User: The target is a CinA family protein from an unclassified Novosphingobium.

Target sequence: MLEVLAAVGAEAGALLKQRQETIAVVDGSTGGLISASLLAMPGASAFYLGGGVIYTLKGRRMVLGHAPGSLRGYTSAQEDYALAQARLMRERYGSDWAIAETGASGGSSHPLGVASGTSAIGVVGPDGIEASVRLTTESDDRLANMQAFTSAALILLRDTLAAHSGA

Starting nanobody, numbered sequentially along the chain: QVQLQESGGGLVQPGGSLRLSCAASGSTEPFDLMGWYRQDPGKGRELVALILSNGFPAYAGSVKGRFTISRDNAKNTVYLEMSSLKPEDTAVYYCNAFRLRLGEESKNFWGQGTQVTVSS

Structure prediction before any mutation:
Amino acid sequence: MLEVLAAVGAEAGALLKQRQETIAVVDGSTGGLISASLLAMPGASAFYLGGGVIYTLKGRRMVLGHAPGSLRGYTSAQEDYALAQARLMRERYGSDWAIAETGASGGSSHPLGVASGTSAIGVVGPDGIEASVRLTTESDDRLANMQAFTSAALILLRDTLAAHSGA
Amino acid sequence: QVQLQESGGGLVQPGGSLRLSCAASGSTEPFDLMGWYRQDPGKGRELVALILSNGFPAYAGSVKGRFTISRDNAKNTVYLEMSSLKPEDTAVYYCNAFRLRLGEESKNFWGQGTQVTVSS
């Protein structure tokens, strides 16, 4: 599994390395797979500044360093929440880019909460560049969802980098 | 709307070959990513191979050198050529496709699965 994700991550990593730009990462339901996929590329220290896995509200505060209450009203698996986290992470690390994922990878799919197989990803970069997506897998297979969310995150990052480069 | 239909599974002897196909209907645009997962009973689906719209492939270490993924964007179809098959390749194989949509909800689509059994 990681070899496949790392190969996709290497496409984004190569663009970052070519541009001599840095990134900070927030993994949510992806559990560290976005970071791992980027770090698996040899020479990743040239572009990867750091990241965190946010799974709890205390963890969120510790990783993002946000003011108490400043993220009130956001909902998991929402694009505006993913973007808010990416903006905070970019500021905290002083990176050129940041990416954040928030979603529900497995468990109960009851309609009273965030449905399993739902994720949102946000990418922020220089010059006010922002991109985001929300995706559904219509599955409660936790392991498969973590991989699918990571793949989508890496593709969004690569496409956002490619579009900004003017290449 | 979008539907994925797998074919090409079956029973094969160790060392044999199979070609899986997955055709997508209900869309005229290529997917950003197509791929194959496989699932043993009682376990989650595990990624086997992916292919991006530009033809870039990626493989799990356990299948690298034995499996080849390819796609035909005009037909919205992904293929998995499996060779040197081993008993541990026995699984249900699921096609997966993802299309990234800015301003709309992106979706990850699944096929119903096709059984591959490697046994003497």

Advisor: All structures and binding outcomes here are computed predictions, unconfirmed by measurement.

User: Would the N54R+F56L+R101Y variant bind better or worse than the starting nanobody, our first reference?

Advisor: Far worse, by prediction. In the binder's CDR2, F56 lies against target A7 and E11, while N54 grazes E11 and R158; in CDR3, R101 grazes target V133. The variant has no reliable pose. Losing the aromatic ring or bringing arginine near R158 could hurt, but neither is tested alone.

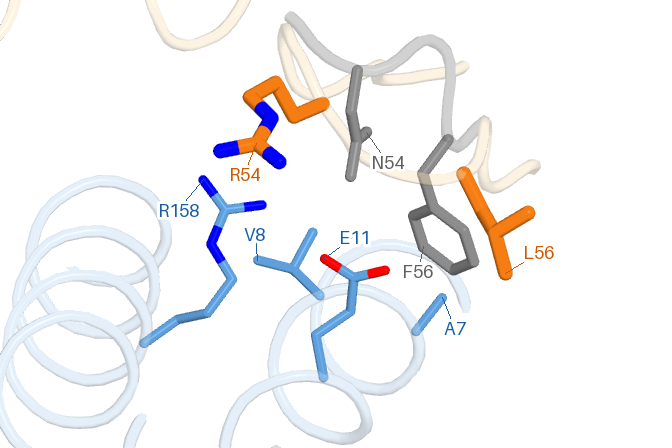
F56L and N54R near target A7, V8, E11 and R158, with old side chains gray, new ones orange and target residues blue. Each close-up shows one of several predicted models, with close polar atoms joined by dashes; the discussion ignores those that don't recur across predictions.

User: Would you expect L33I to loosen the binder's hold?

Advisor: Yes, the predicted hold loosens greatly. L33 in CDR1 rests on target I155, and with isoleucine the binder cannot be placed confidently. Both are hydrophobic, so branching next to the backbone may be what fits poorly.

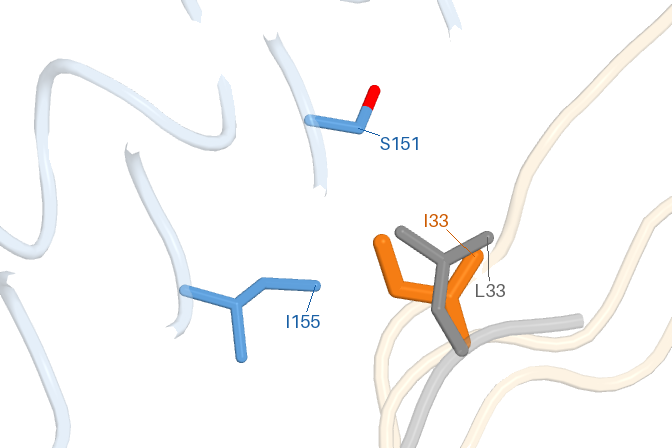
L33I beside target S151 and I155.

User: Verdict on A58V+L102I?

Advisor: Strongly detrimental in the model. A58 in CDR2 sits against target V4, and L102 in CDR3 skims target S132, V133 and L156. No dependable complex emerges. Valine might crowd V4, though either change could be responsible.

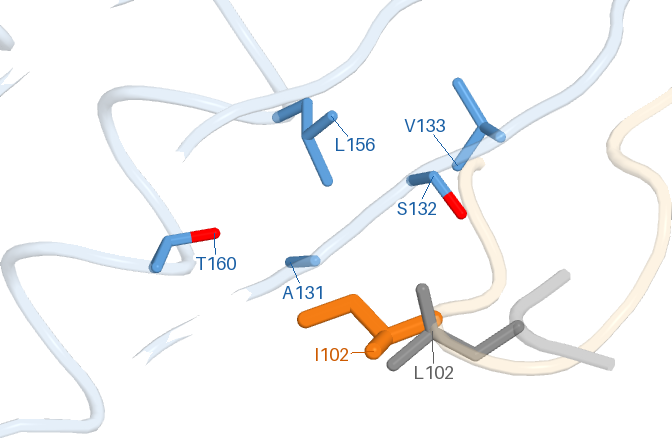
L102I near target S132, V133 and L156.

User: Tell me whether L33I+K107L leaves binding better or worse.

Advisor: Much worse, as predicted, with no trustworthy pose. Binder L33 normally meets target I155, while K107 in CDR3 only brushes target T136 and E138. L33I already does comparable harm alone, so this says little about K107L.

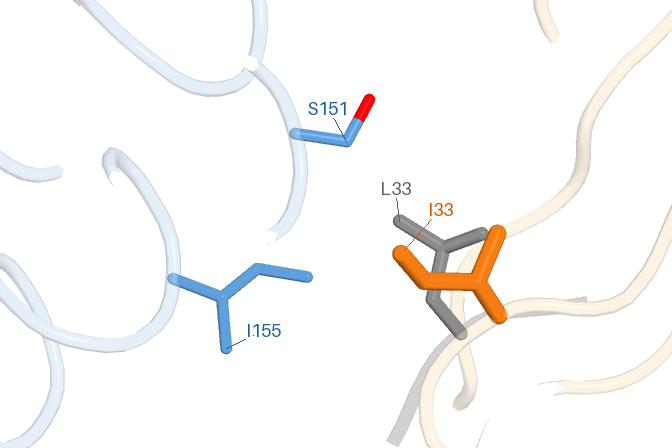
L33I with target S151 and I155.

User: True or false: L33Q+K107R makes this a weaker binder.

Advisor: False, it is predicted to be stronger and becomes the reference. Q33 keeps the packing against target I155, and its amide adds a hydrogen bond to S151 that leucine cannot make. R107 turns a glancing contact with target E138 into a salt bridge, and binder L50 gains contact with target V8. Both changes plausibly help, but their shares are unknown.

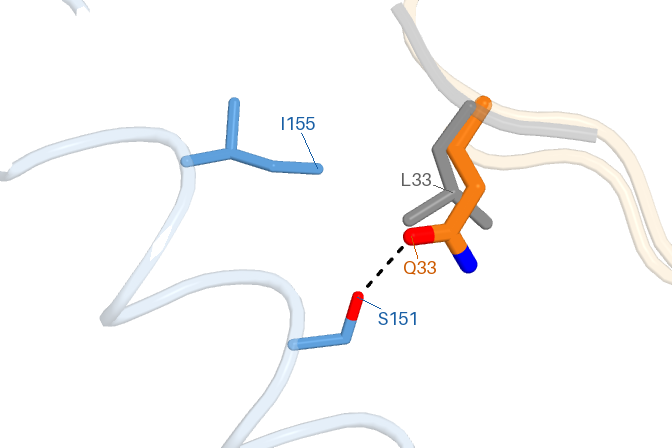
L33Q beside target S151 and I155.

User: Would A58E+Y59D+S106Q bind better or worse than this reference?

Advisor: Far worse, the model suggests, and its placement is uncertain. Binder A58 touches target V4, and Y59 lightly meets E3 and V4, so two new acids may be unwelcome by this hydrophobic and acidic patch. S106 in CDR3 pairs its backbone with target R134 and T136 and lies against L135, where glutamine may be too large.

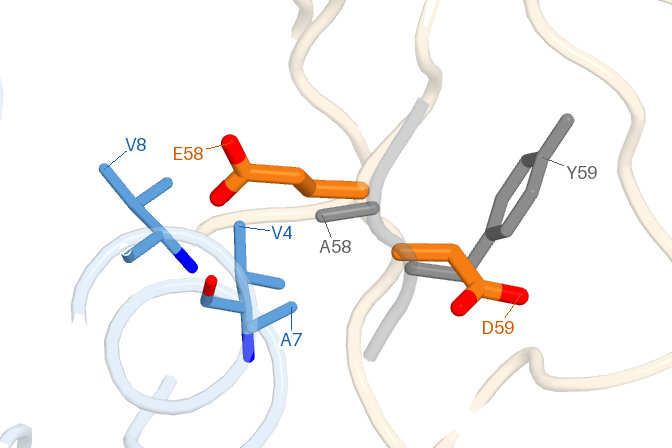
A58E and Y59D near target V4, A7 and V8.

User: Would you expect L50M+R101K to loosen the hold?

Advisor: Yes, the computed hold is much looser. L50 in CDR2 nestles against target V4 and V8, whereas M50 only grazes S151. K101 loses arginine's faint contact with target V133. In the framework, R45 loses its salt bridge to target D141, and L47 its packing against target L5, suggesting a wider shift.

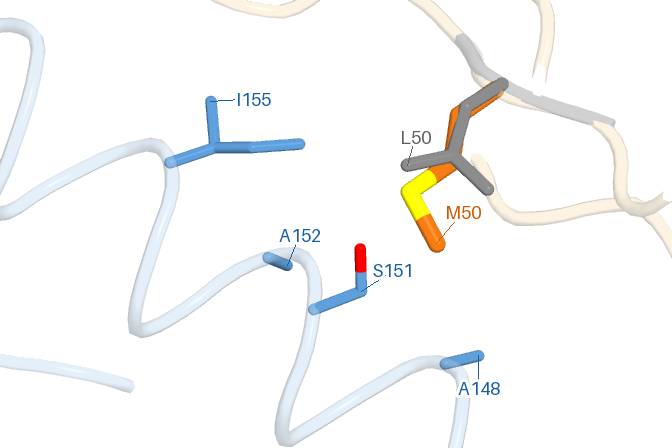
L50M near target A148, S151, A152 and I155.

User: Verdict on Q33N+Y59E?

Advisor: Detrimental, by prediction. N33 retains the contacts with target S151 and I155, and E59 still skims E3 and V4, so the local contacts don't explain it. Elsewhere, binder L50, G61 and F98 lose contact with target V8, E3 and I155, respectively. The shorter amide or the added charge may nudge the binder.

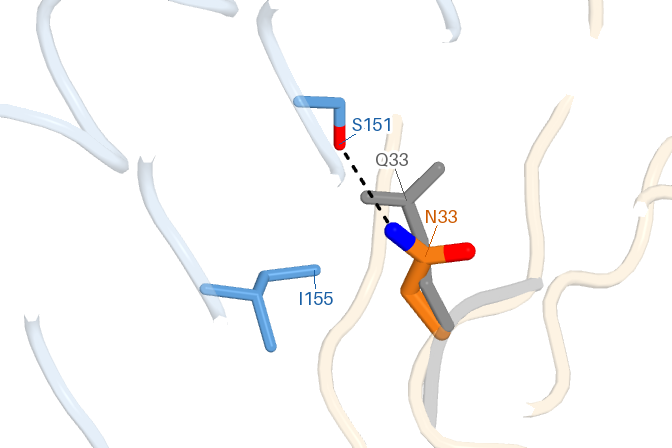
Q33N beside target S151 and I155.

User: Tell me whether L102I+R107L binds better or worse than the reference.

Advisor: Much worse in the model, which finds no convincing pose. Leucine cannot reproduce the salt bridge from binder R107 to target E138. L102 only brushes target S132, V133 and L156, but both variants containing L102I fare badly, so it may contribute.

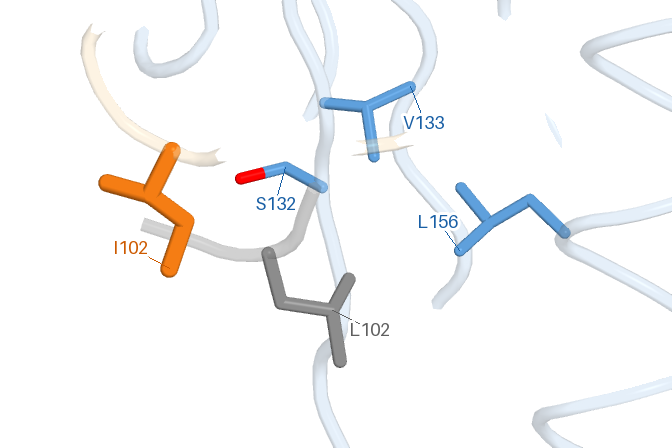
L102I with target S132, V133 and L156.

User: True or false: L50V+F56L+F98Y weakens binding.

Advisor: True, predicted binding is far weaker. Binder L50 and F56 cover V4, V8, A7 and E11 on the target's first helix, and F98 in CDR3 meets target L135, A152 and I155. The variant's pose is unresolved. Smaller side chains may leave gaps, and tyrosine may push a hydroxyl into a nonpolar patch.

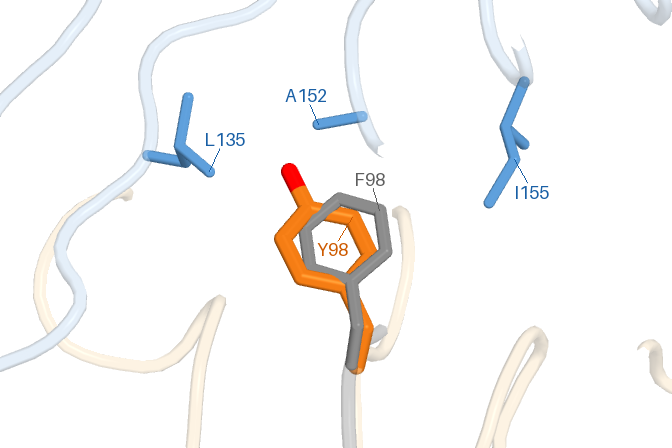
F98Y beside target L135, A152 and I155.

User: Would L50F+Y59D bind better or worse than the reference?

Advisor: Far worse, as modelled, without a reliable complex. Phenylalanine may be too bulky where binder L50 fits against target V4 and V8. Aspartate also puts a negative charge where Y59 grazes target E3 and V4.

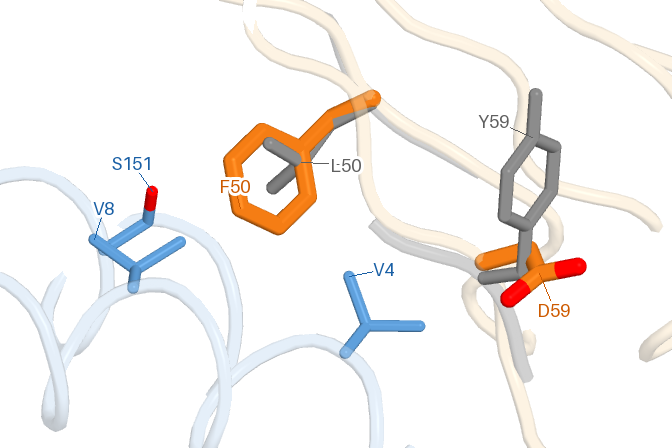
L50F and Y59D near target V4, V8 and S151.

User: Would you expect E105L+S106F to loosen the hold?

Advisor: Yes, a large loosening is predicted. Binder E105 forms a salt bridge with target R134 and leans on T136, and leucine removes that charge. Phenylalanine could obstruct the backbone pairing of S106 with the same residues, though there is no credible pose to check.

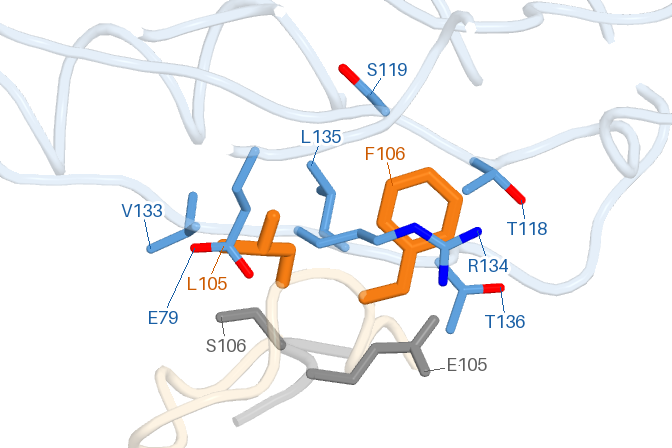
E105L and S106F near target V133, R134, L135 and T136.

User: Verdict on N108V?

Advisor: Highly beneficial in the prediction, making it the new reference. N108 in CDR3 has a backbone hydrogen bond with target T136 and touches T137. Valine keeps both and adds packing against L135 and T136, although binder R45 gives up target A144 and F98 gives up L135. Valine is hydrophobic and favors extended backbones, which probably suits pairing with this target strand.

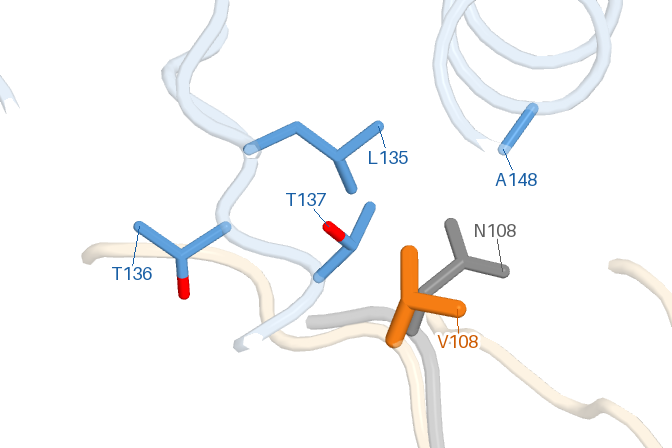
N108V beside target L135, T136, T137 and A148.

User: Tell me whether A58M+V108M leaves binding better or worse.

Advisor: Much worse, by calculation. M58 still touches target V4. M108 keeps the backbone bond and T137 contact, but trades packing against target L135 and T136 for A148. Binder Y37, L50 and E105 also lose packing against target Q147, V8 and T136, respectively. Either longer side chain may disturb the fit.

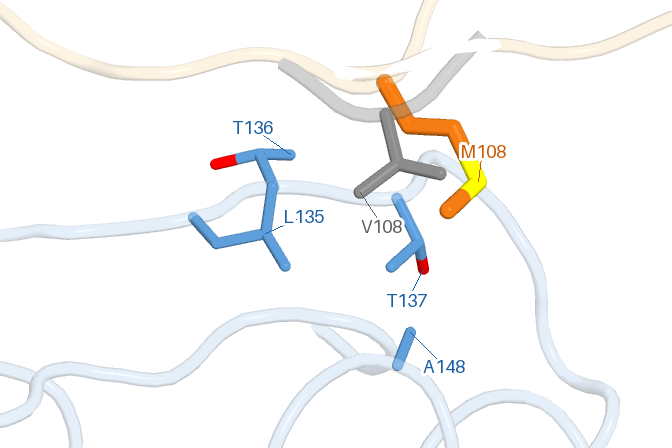
V108M beside target L135, T136, T137 and A148.

User: True or false: S53A+N54D+R99K makes a weaker binder.

Advisor: False, modelled binding is stronger, and all three carry forward into the reference. Where binder N54 only brushes target E11 and R158, D54 forms a salt bridge with R158, which may outweigh repulsion from nearby E11. Positions 53 and 99 have no lasting target contact before or after, but could matter indirectly.

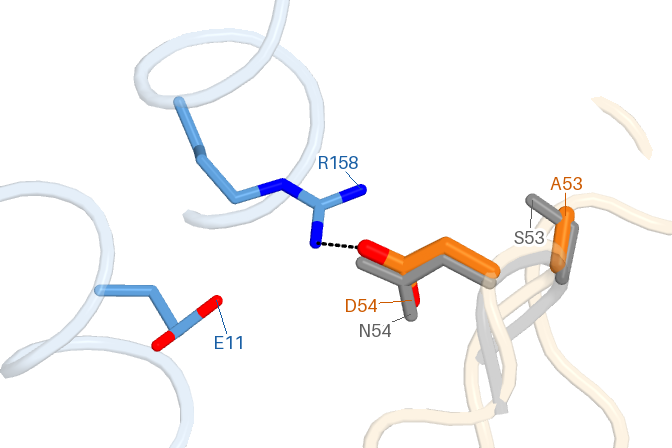
N54D and S53A with target E11 and R158.

User: Would R107Y+V108I bind better or worse than the reference?

Advisor: Neither; predicted binding is about the same, so the reference stays. Y107 exchanges the salt bridge to target E138 for packing against T136. I108 keeps the backbone bond and T137 contact, but packs against target A148 and F149 instead of L135 and T136. Binder Y37, R45 and L47 gain contacts, while L100 loses target A152. The gains and losses may cancel.

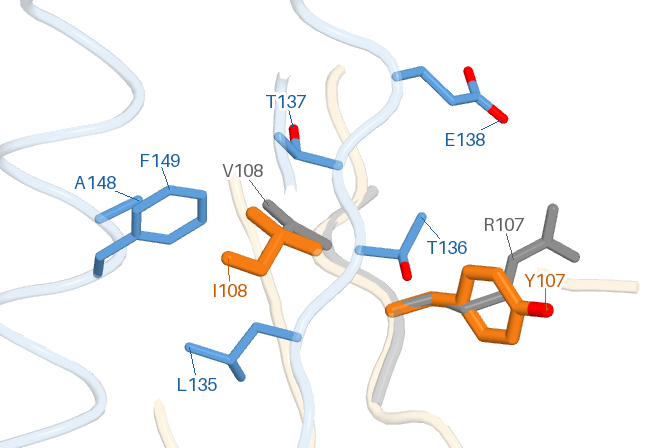
R107Y and V108I near target L135, T136, E138, A148 and F149.

User: Would you expect D32E+E105P+S106F to loosen the hold?

Advisor: Yes, it is expected to loosen sharply, and no clear pose emerges. D32E in CDR1 retains a negative charge where the reference has one near target D159. Proline removes the salt bridge to target R134 and, like phenylalanine next door, may distort the backbone pairing with R134 and T136.

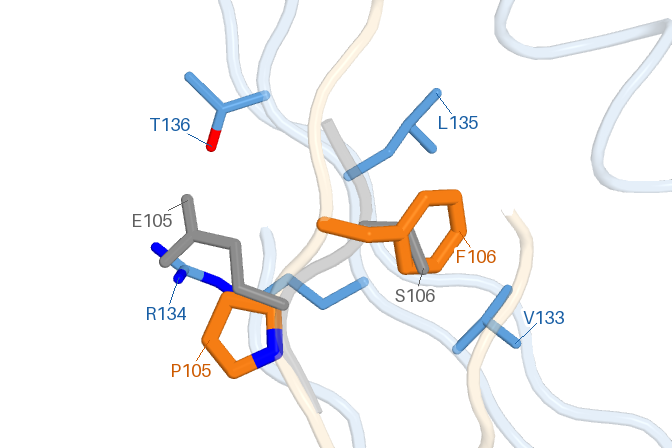
E105P and S106F near target V133, R134, L135 and T136.

User: Verdict on L52W+L100G?

Advisor: Very detrimental in the model, with no secure placement. Binder L52 in CDR2 touches target I155, and L100 in CDR3 sits among target V133, A152, I155 and L156. Glycine removes that hydrophobic side chain and may make the loop floppier, while tryptophan may crowd I155.

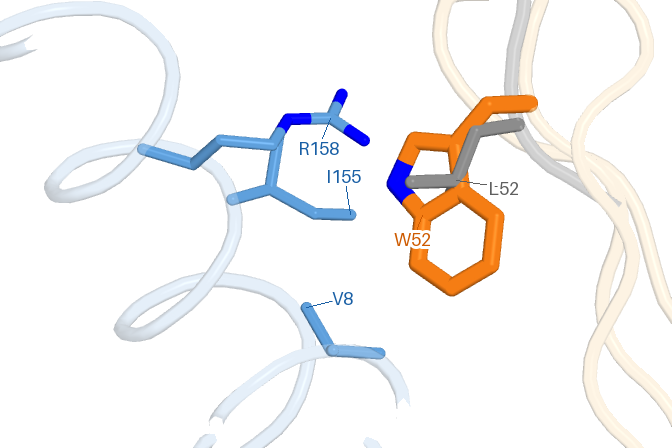
L52W near target V8, I155 and R158.

User: Which design comes out best, and what does this target want?

Advisor: The best carries L33Q+S53A+N54D+R99K+K107R+N108V and is predicted to bind far better than the start, with a confidently modelled interface.

Final sequence: QVQLQESGGGLVQPGGSLRLSCAASGSTEPFDQMGWYRQDPGKGRELVALILADGFPAYAGSVKGRFTISRDNAKNTVYLEMSSLKPEDTAVYYCNAFKLRLGEESRVFWGQGTQVTVSS

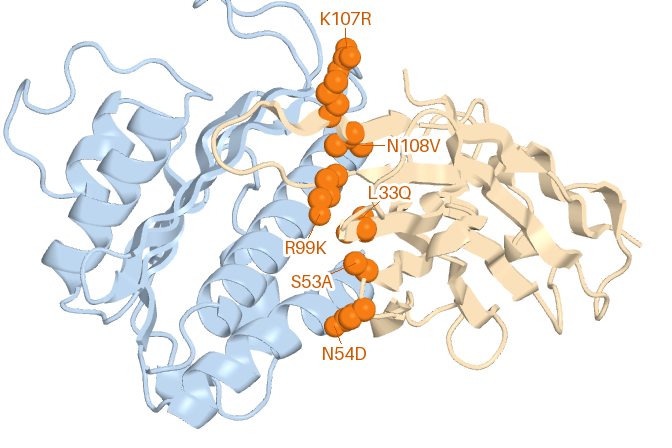
The final complex, with the target pale blue, the binder pale orange and side chains that differ from the start as orange spheres.

The predictions favor a CDR3 that pairs with the target's strand, through the backbones of binder G103, S106 and V108 and target S132, R134 and T136. A compact, branched hydrophobic residue at 108 is the clearest lesson, since N108V is the only gain from a single change.

They also favor keeping the hydrophobic cover on the target's helices: binder L50, F56 and A58 along V4 to E11, and L52, F98 and L100 around I155. Framework Y37, R45, L47 and W110 add support around target D141, A144 and Q147. The favored polar side chains have matching partners: binder Q33 with target S151, D54 with R158, E105 with R134 and R107 with E138.

The predictions argue against isoleucine at binder position 33. Less firmly, because these changes come in combinations, they disfavor replacing L50, shrinking F56 or L100, enlarging A58 or S106, and placing an acid at 59, isoleucine at 102 or methionine at 108.